Mutations in a minibinder against the transcriptional repressor DicA

The target is the transcriptional repressor DicA from Planctomycetota, possibly a single domain of the protein.

Target sequence: MPNIQQILKEEISRLARKEIKAQMSGTVKQVALYRKEIVALKREVAGLQRQIASLEKSNKRMSTAKVETAADGQAAMKGISGKRIASKRKALEISAADFAKLVGASMQSVYFWEQGRTKPRNAQLVKLHEIMGIGKREANRRLEEIG

Starting binder, 89 residues: GRVSERERERERERERKMIQEDLDALEEEFASLERSFDEGSESKLDIAKKALSYFNIVAIIAESADEENLKRAAKMLKDLKDFIKKVLQ

Predicted starting complex, target first:
Amino acid sequence: MPNIQQILKEEISRLARKEIKAQMSGTVKQVALYRKEIVALKREVAGLQRQIASLEKSNKRMSTAKVETAADGQAAMKGISGKRIASKRKALEISAADFAKLVGASMQSVYFWEQGRTKPRNAQLVKLHEIMGIGKREANRRLEEIG
Amino acid sequence: GRVSERERERERERERKMIQEDLDALEEEFASLERSFDEGSESKLDIAKKALSYFNIVAIIAESADEENLKRAAKMLKDLKDFIKKVLQ
């Protein structure tokens, strides 16, 4: 027959497990609320983005002339997929900020490349191909030199 | 399985840390951009474009963030949105 102390230990354990489960449910709800808030913020900013694009377009009409066909015409160098860039950065175990330093690009470029929103230009592809060939120790050594 | 729960937890911890480093860098960039706005040292259009870019990056980071980093990201997104509105005013 279990004694009173053993019964109390079992009940304390049961109550503790019940409380942990309740706290985990609260965390899931809180995450859902943040994600809903972020969706709403994205919608607000989409309107602001259209304003910015309109202002930028208006300014460019004054100074427009030439432009960019040359960037597309230089597609002879093999591109690197966003997934391959993300996989390499994960293998190096560094942040996008640090990866950007190695490539000589902005953190924005690294995130947009990984998402497939933009493609690296030929000058950046040269550095990216070089970085594809280095390991974690060499990457960290270079980052310390940059500072 | 082939990969232990400890190894999966170590991987999640490394990803969490890398996200924290990116958020730290973005907070510094945002603070610098706010100073540029207050000083009038940069055009409002350029400031708004940079702030929009930071917003988009934080939104991407939020897609894979855990609760702690997600809370940070949500706050940064709100502050960036308010800042863009202020700059475009």

The site has two parts: a long helical stretch from target T27 to N59, and a group of helices and loops from R89 to R117. The binder meets them with three helices. All structures and binding effects described here are computed, and none has been measured in a laboratory.

Mutations always refer to the binder. Each design is built on and compared with the reference, the best design so far, initially the starting binder.

Design 1. M18I+A48S. In helix 1, M18 lies against target E93, I94 and S95; in helix 2, A48 touches target I52. Predicted binding is essentially unchanged. Both replacements keep the same partners, suggesting that these spots accept a branched side chain and a small polar one, respectively.

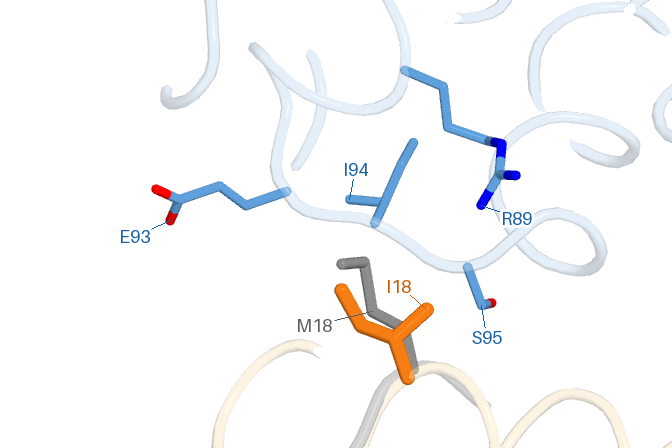
M18I near target R89, E93, I94 and S95, with the old side chain gray, the new one orange and target residues blue. The close-ups each come from a single predicted structure, whose polar contacts are dashed; the text counts only contacts that most of the models share.

Design 2. Y54I+K81I. Y54 only grazes target Q108, while K81 in helix 3 rests on target L41, E44 and V45 and forms a salt bridge with E44. The pair leaves predicted binding about level. I54 has no steady contact, and I81 keeps the packing without the bridge. A new salt bridge between binder E63 and target K42 may compensate.

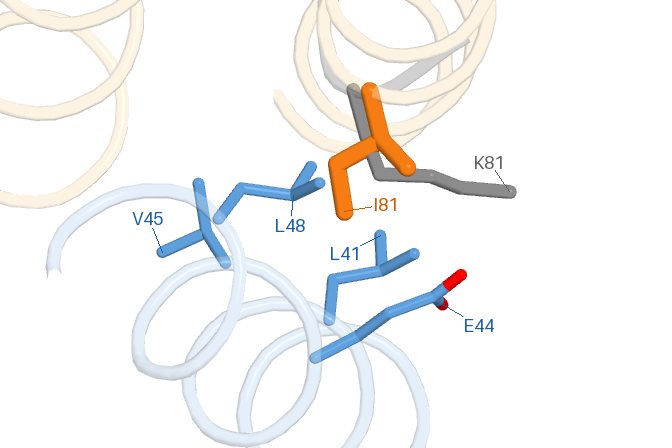
K81I beside target L41, E44, V45 and L48.

Design 3. L26A+L70F. L26 in helix 1 contacts target M107, and L70 in helix 3 sits against target V31, Y34 and R35. There is no clear change in predicted binding. A26 nearly loses M107, whereas F70 also reaches target I38, so loss and gain may cancel. Binder E15 loses its salt bridge to target K90.

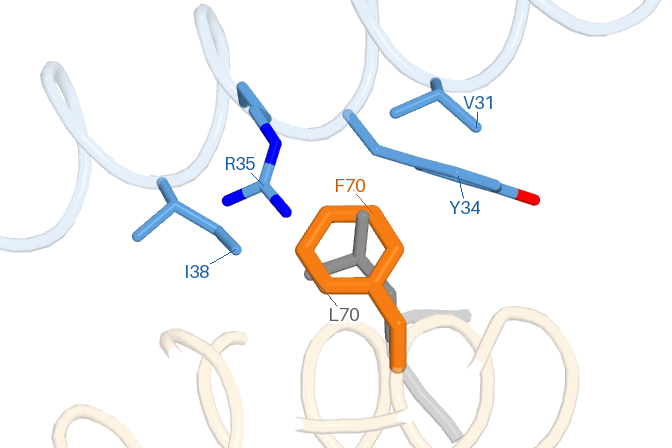
L70F among target V31, Y34, R35 and I38.

Design 4. E67L+A74W. In helix 3, E67 touches target T27 and V31, and A74 touches target I38. Predicted binding holds steady. L67 adds target Q30 and Y34, and W74 also reaches Y34. This face evidently has room for hydrophobic bulk, but covering more of it brings no apparent benefit.

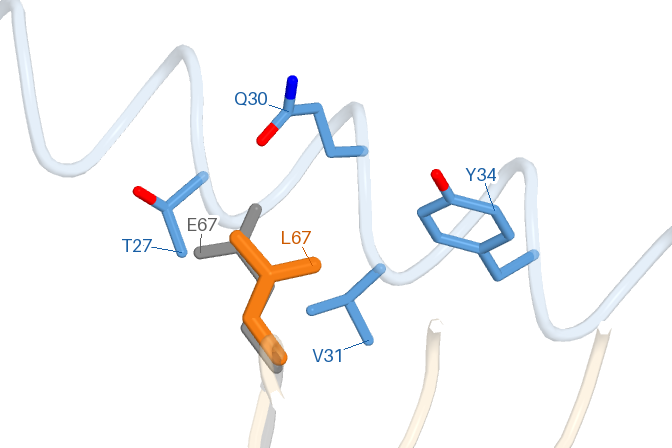
E67L with target T27, Q30, V31 and Y34.

Design 5. R14K+E63N. R14 in helix 1 forms a salt bridge with target E93; E63 just brushes target R35, K42 and Q115. Binding is predicted to stay much the same. K14 preserves the bridge, though close to the like charge of target K136, and N63 remains marginal. Keeping the positive charge is probably enough at position 14.

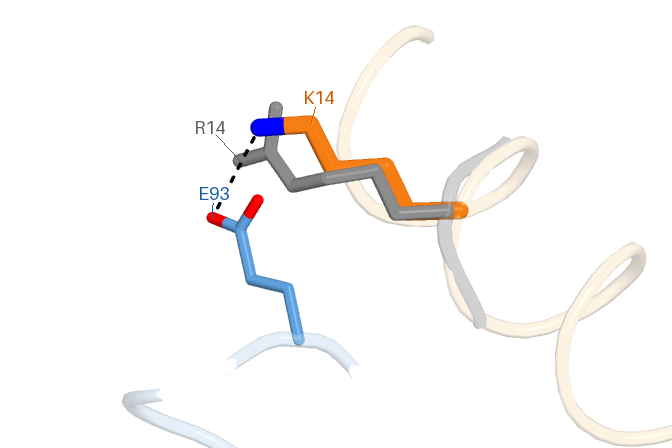
R14K next to target E93.

Design 6. M18N+K49H. M18 covers the target's E93–S95 loop, and K49 in helix 2 pairs with the charge of target E56. Predicted binding is neither stronger nor weaker. N18 gives up E93 but hydrogen-bonds to the S95 backbone, while H49 hydrogen-bonds to E56 and touches target I52. The new polar contacts may replace what is lost.

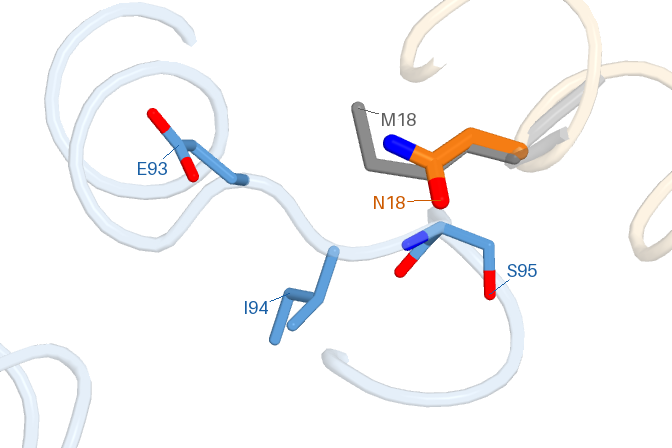
M18N against target E93, I94 and S95.

Design 7. L45M+E67Q. L45 in helix 2 leans on target L55 and E56, and E67 on target T27 and V31. The result is comparable predicted binding. M45 retains only L55, and Q67 keeps both partners. As in design 4, position 67 does not seem to need its charge.

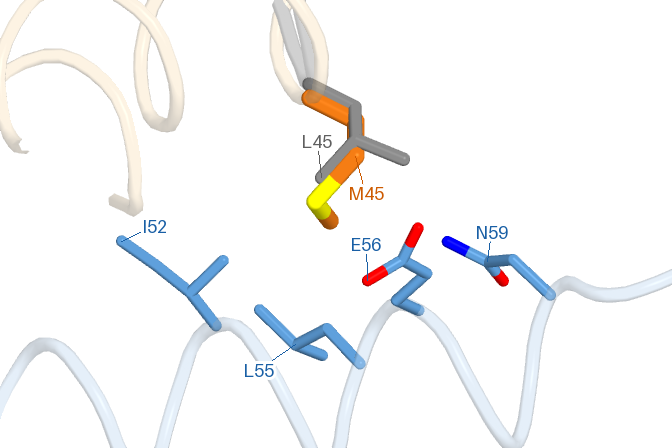
L45M near target I52, L55, E56 and N59.

Design 8. A59V+K71E. A59 in helix 2 scarcely reaches target K42, and K71 in helix 3 lies along target Y34. Predicted binding again matches the reference. V59 now rests against K42, and E71 adds a hydrogen bond to Y34. Since tyrosine is uncharged, it plausibly accepts a neighbour of either sign.

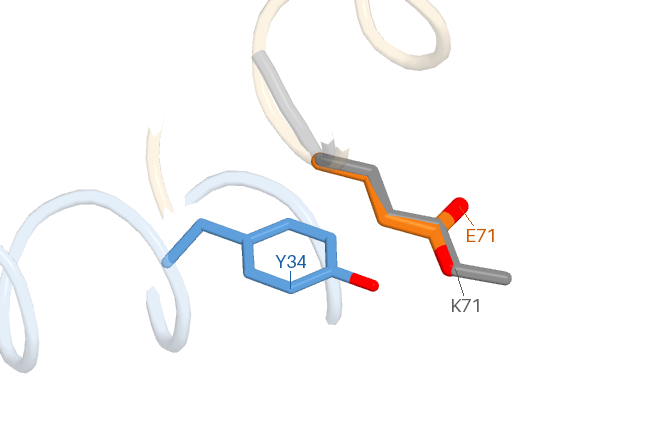
K71E beside target Y34.

Design 9. R14K+K78R. R14 pairs with target E93, and K78 in helix 3 touches target L41. Little changes in predicted binding. K14 again holds its salt bridge, and R78 makes a new one with target E37. That pair may add little because water competes for surface charges.

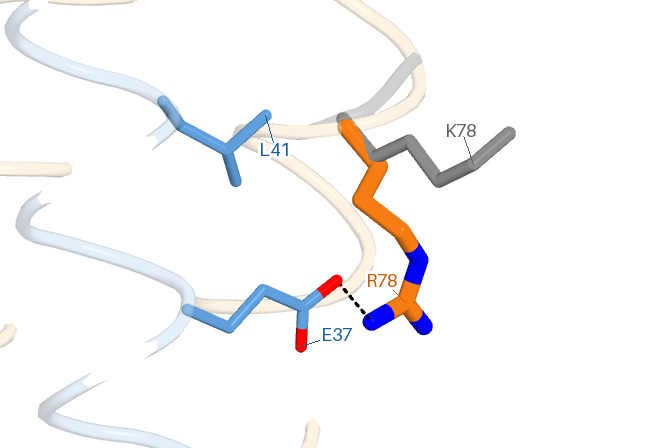
K78R with target E37 and L41.

Design 10. S53D+A59V. In helix 2, S53 hydrogen-bonds to target Q108, and A59 sits at the fringe of target K42. Predicted binding is stronger, and this design becomes the reference. D53 trades the hydrogen bond for contact with target F112, and V59 meets K42. Binder Y54 settles against Q108 and I57 against F112, while the E15–K90 bridge disappears. A closer fit of helix 2 may explain the gain. A59V brought none in design 8, which points toward S53D or the combination.

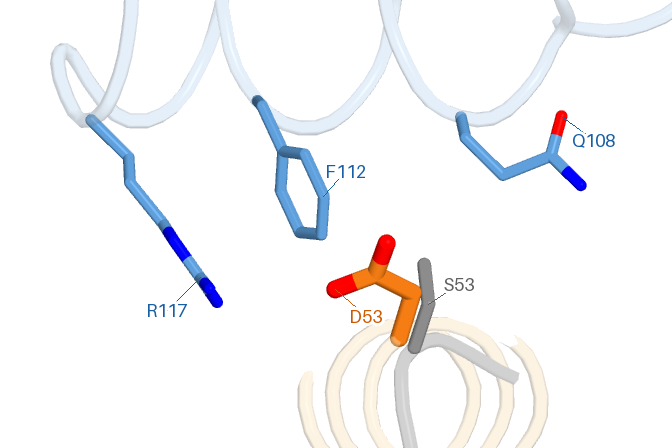
S53D near target Q108, F112 and R117.

Design 11. L26F+K85I. L26 touches target M107, and K85 in helix 3 lies against target L48. The design has weaker predicted binding and is set aside. Both new residues keep the same partners, so the contacts do not explain the loss. A rigid ring or a branched side chain may fit poorly, but neither is tested alone.

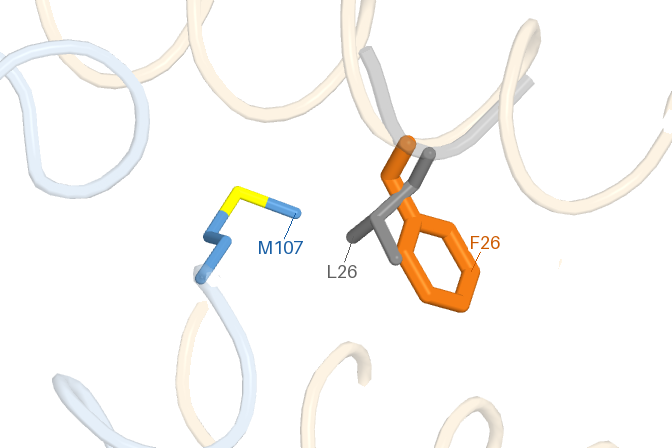
L26F against target M107.

Design 12. E11D+L77F. In the reference, E11 in helix 1 forms a salt bridge with target K90, and L77 in helix 3 contacts target I38. Predicted binding weakens. D11 has no steady contact, probably because aspartate is too short, while F77 spans target I38 and L41. The lost bridge, crowding by the ring, or both could be responsible.

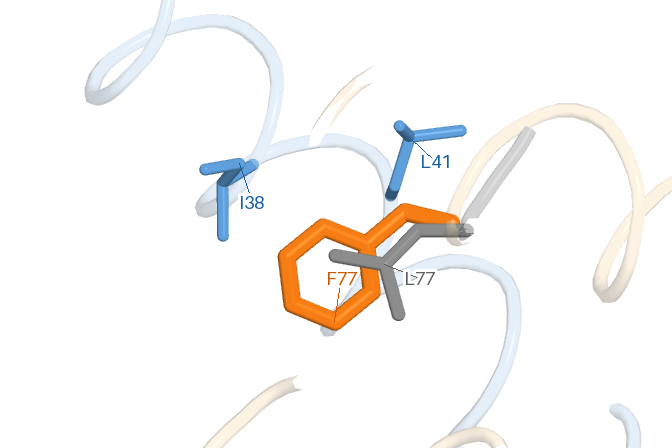
L77F beside target I38 and L41.

Design 13. I60L+L88P. I60 in helix 2 touches target Y111 and Q115; L88, at the end of helix 3, meets target L48, Q51 and I52. Predicted binding stays about the same. L60 keeps only Q115, and P88 has no lasting contact. Proline disrupts helices, but so near the terminus it probably has little to disturb.

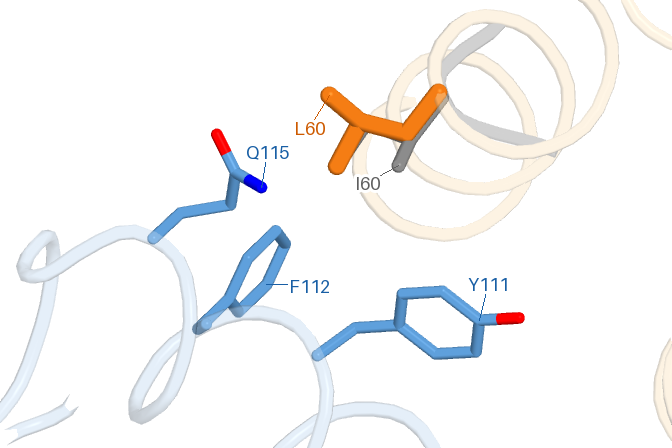
I60L near target Y111, F112 and Q115.

Design 14. M18I+S64K. M18 rests on target E93, I94 and S95, while S64, at the end of helix 2, has no steady partner. Stronger predicted binding makes this the new reference. I18 keeps the same contacts, and K64 lies near target R89, a like charge, so the contacts offer no explanation. M18I also appeared in the level design 1, but with another partner mutation and an earlier reference, so the credit remains unassigned.

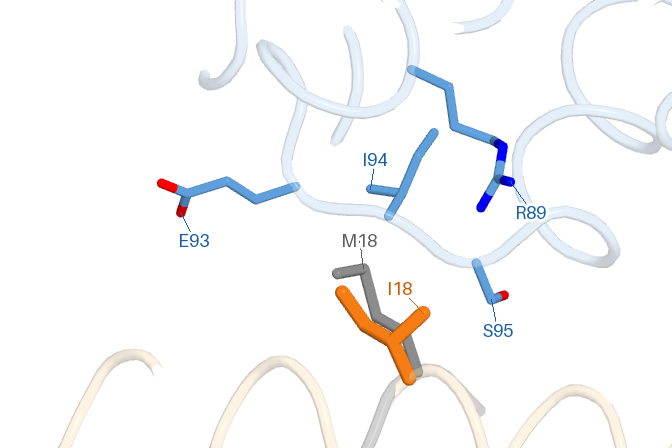
M18I with target R89, E93, I94 and S95.

Design 15. L45F+F55Y. In helix 2, binder L45 now touches target L55, E56 and N59, and binder F55 sits on target L41, K42 and V45. Binding is predicted to be weaker. F45 loses N59, while Y55 hydrogen-bonds to the backbone of L41 and K42 but stops packing against L41. Poorer nonpolar fit at either position could outweigh those bonds.

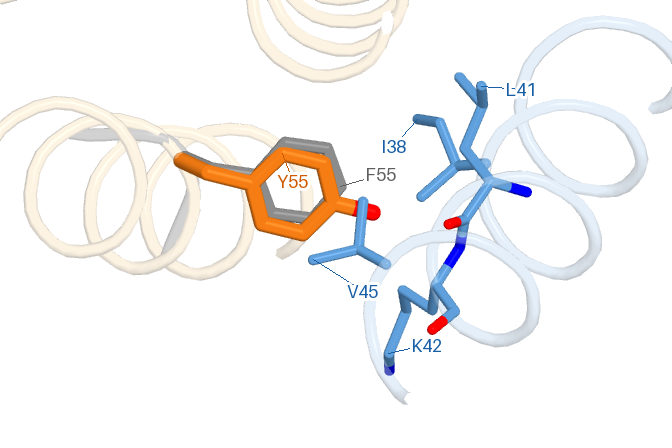
F55Y among target I38, L41, K42 and V45.

Design 16. F55Y+K85A. F55 contacts target L41, K42 and V45, and K85 contacts target L48. This time predicted binding is on a par with the reference. Y55 hydrogen-bonds to the K42 backbone and touches V45, and A85 still reaches L48. Tyrosine therefore seems tolerable, making L45F the likelier cause of the loss in design 15.

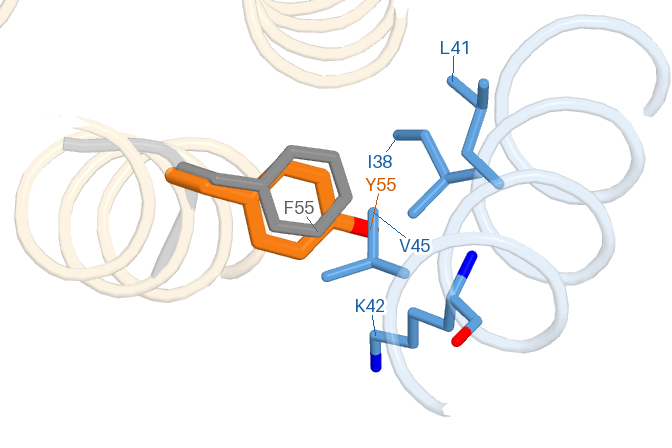
F55Y beside target I38, L41, K42 and V45.

Design 17. A25V+N56D. A25 in helix 1 touches target M107, and N56 in helix 2 only skims target F112 and R117. Predicted binding strengthens, and both mutations are kept. V25 extends to target A97, while D56 lies against F112 and forms a salt bridge with R117. Better nonpolar filling and complementary charge are both plausible contributors.

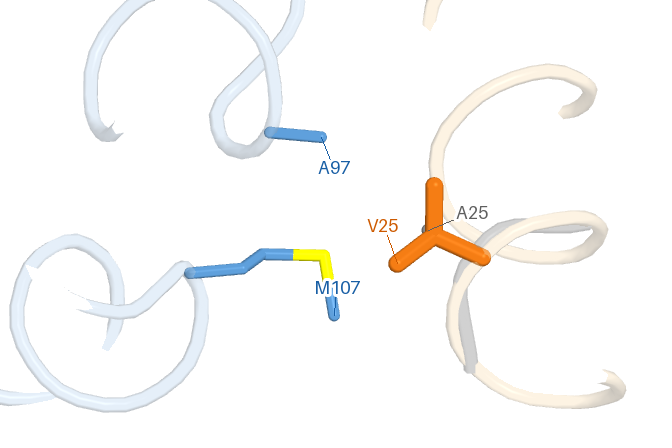
A25V with target A97 and M107.

Design 17 is the best overall. It carries M18I+A25V+S53D+N56D+A59V+S64K, with far stronger predicted binding than the starting binder and a confidently modelled interface.

Final sequence: GRVSERERERERERERKIIQEDLDVLEEEFASLERSFDEGSESKLDIAKKALDYFDIVVIIAEKADEENLKRAAKMLKDLKDFIKKVLQ

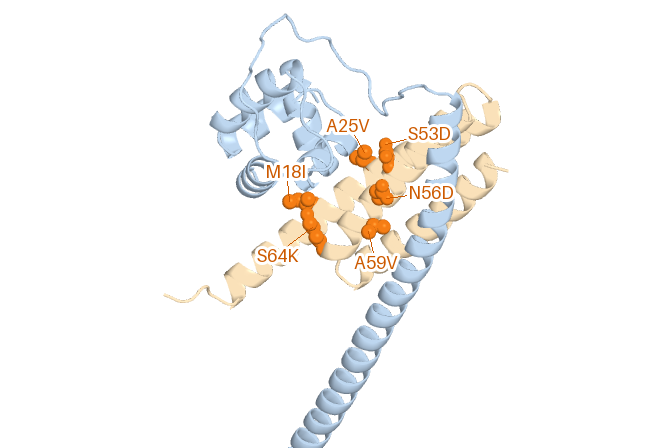
The final complex, with the target pale blue, the binder pale orange and side chains that differ from the start as orange spheres.

Along the target's long helix, the predictions favor a largely nonpolar surface: binder L70, A74, L77, F55, I84, L52 and L45 follow it from target V31 to L55. Binder K81 and K49 add salt bridges to target E44 and E56, though neither bridge appears essential. Positions 67, 71 and 88 tolerate quite different side chains.

In the other part of the site, where most retained mutations lie, the predictions favor aspartates at binder 53 and 56, both of which pair with target R117 in the final model and rest on F112. Aliphatic residues suit 57, 60 and 61 around target Y111, 25 beside A97 and M107, 18 on the E93–S95 loop, and 59 against K42. Position 14 keeps a positive charge for target E93. Binder D22, never varied, hydrogen-bonds to target Y111 and the A96 and A97 backbone.

The predictions argue against adding bulk merely to gain contact. Every design with weaker predicted binding introduces phenylalanine, at 26, 45 or 77, although always with a second mutation, and aromatic residues are tolerated at 70 and 74. Shortening binder E11 and placing isoleucine at 85 deserve the same qualified caution.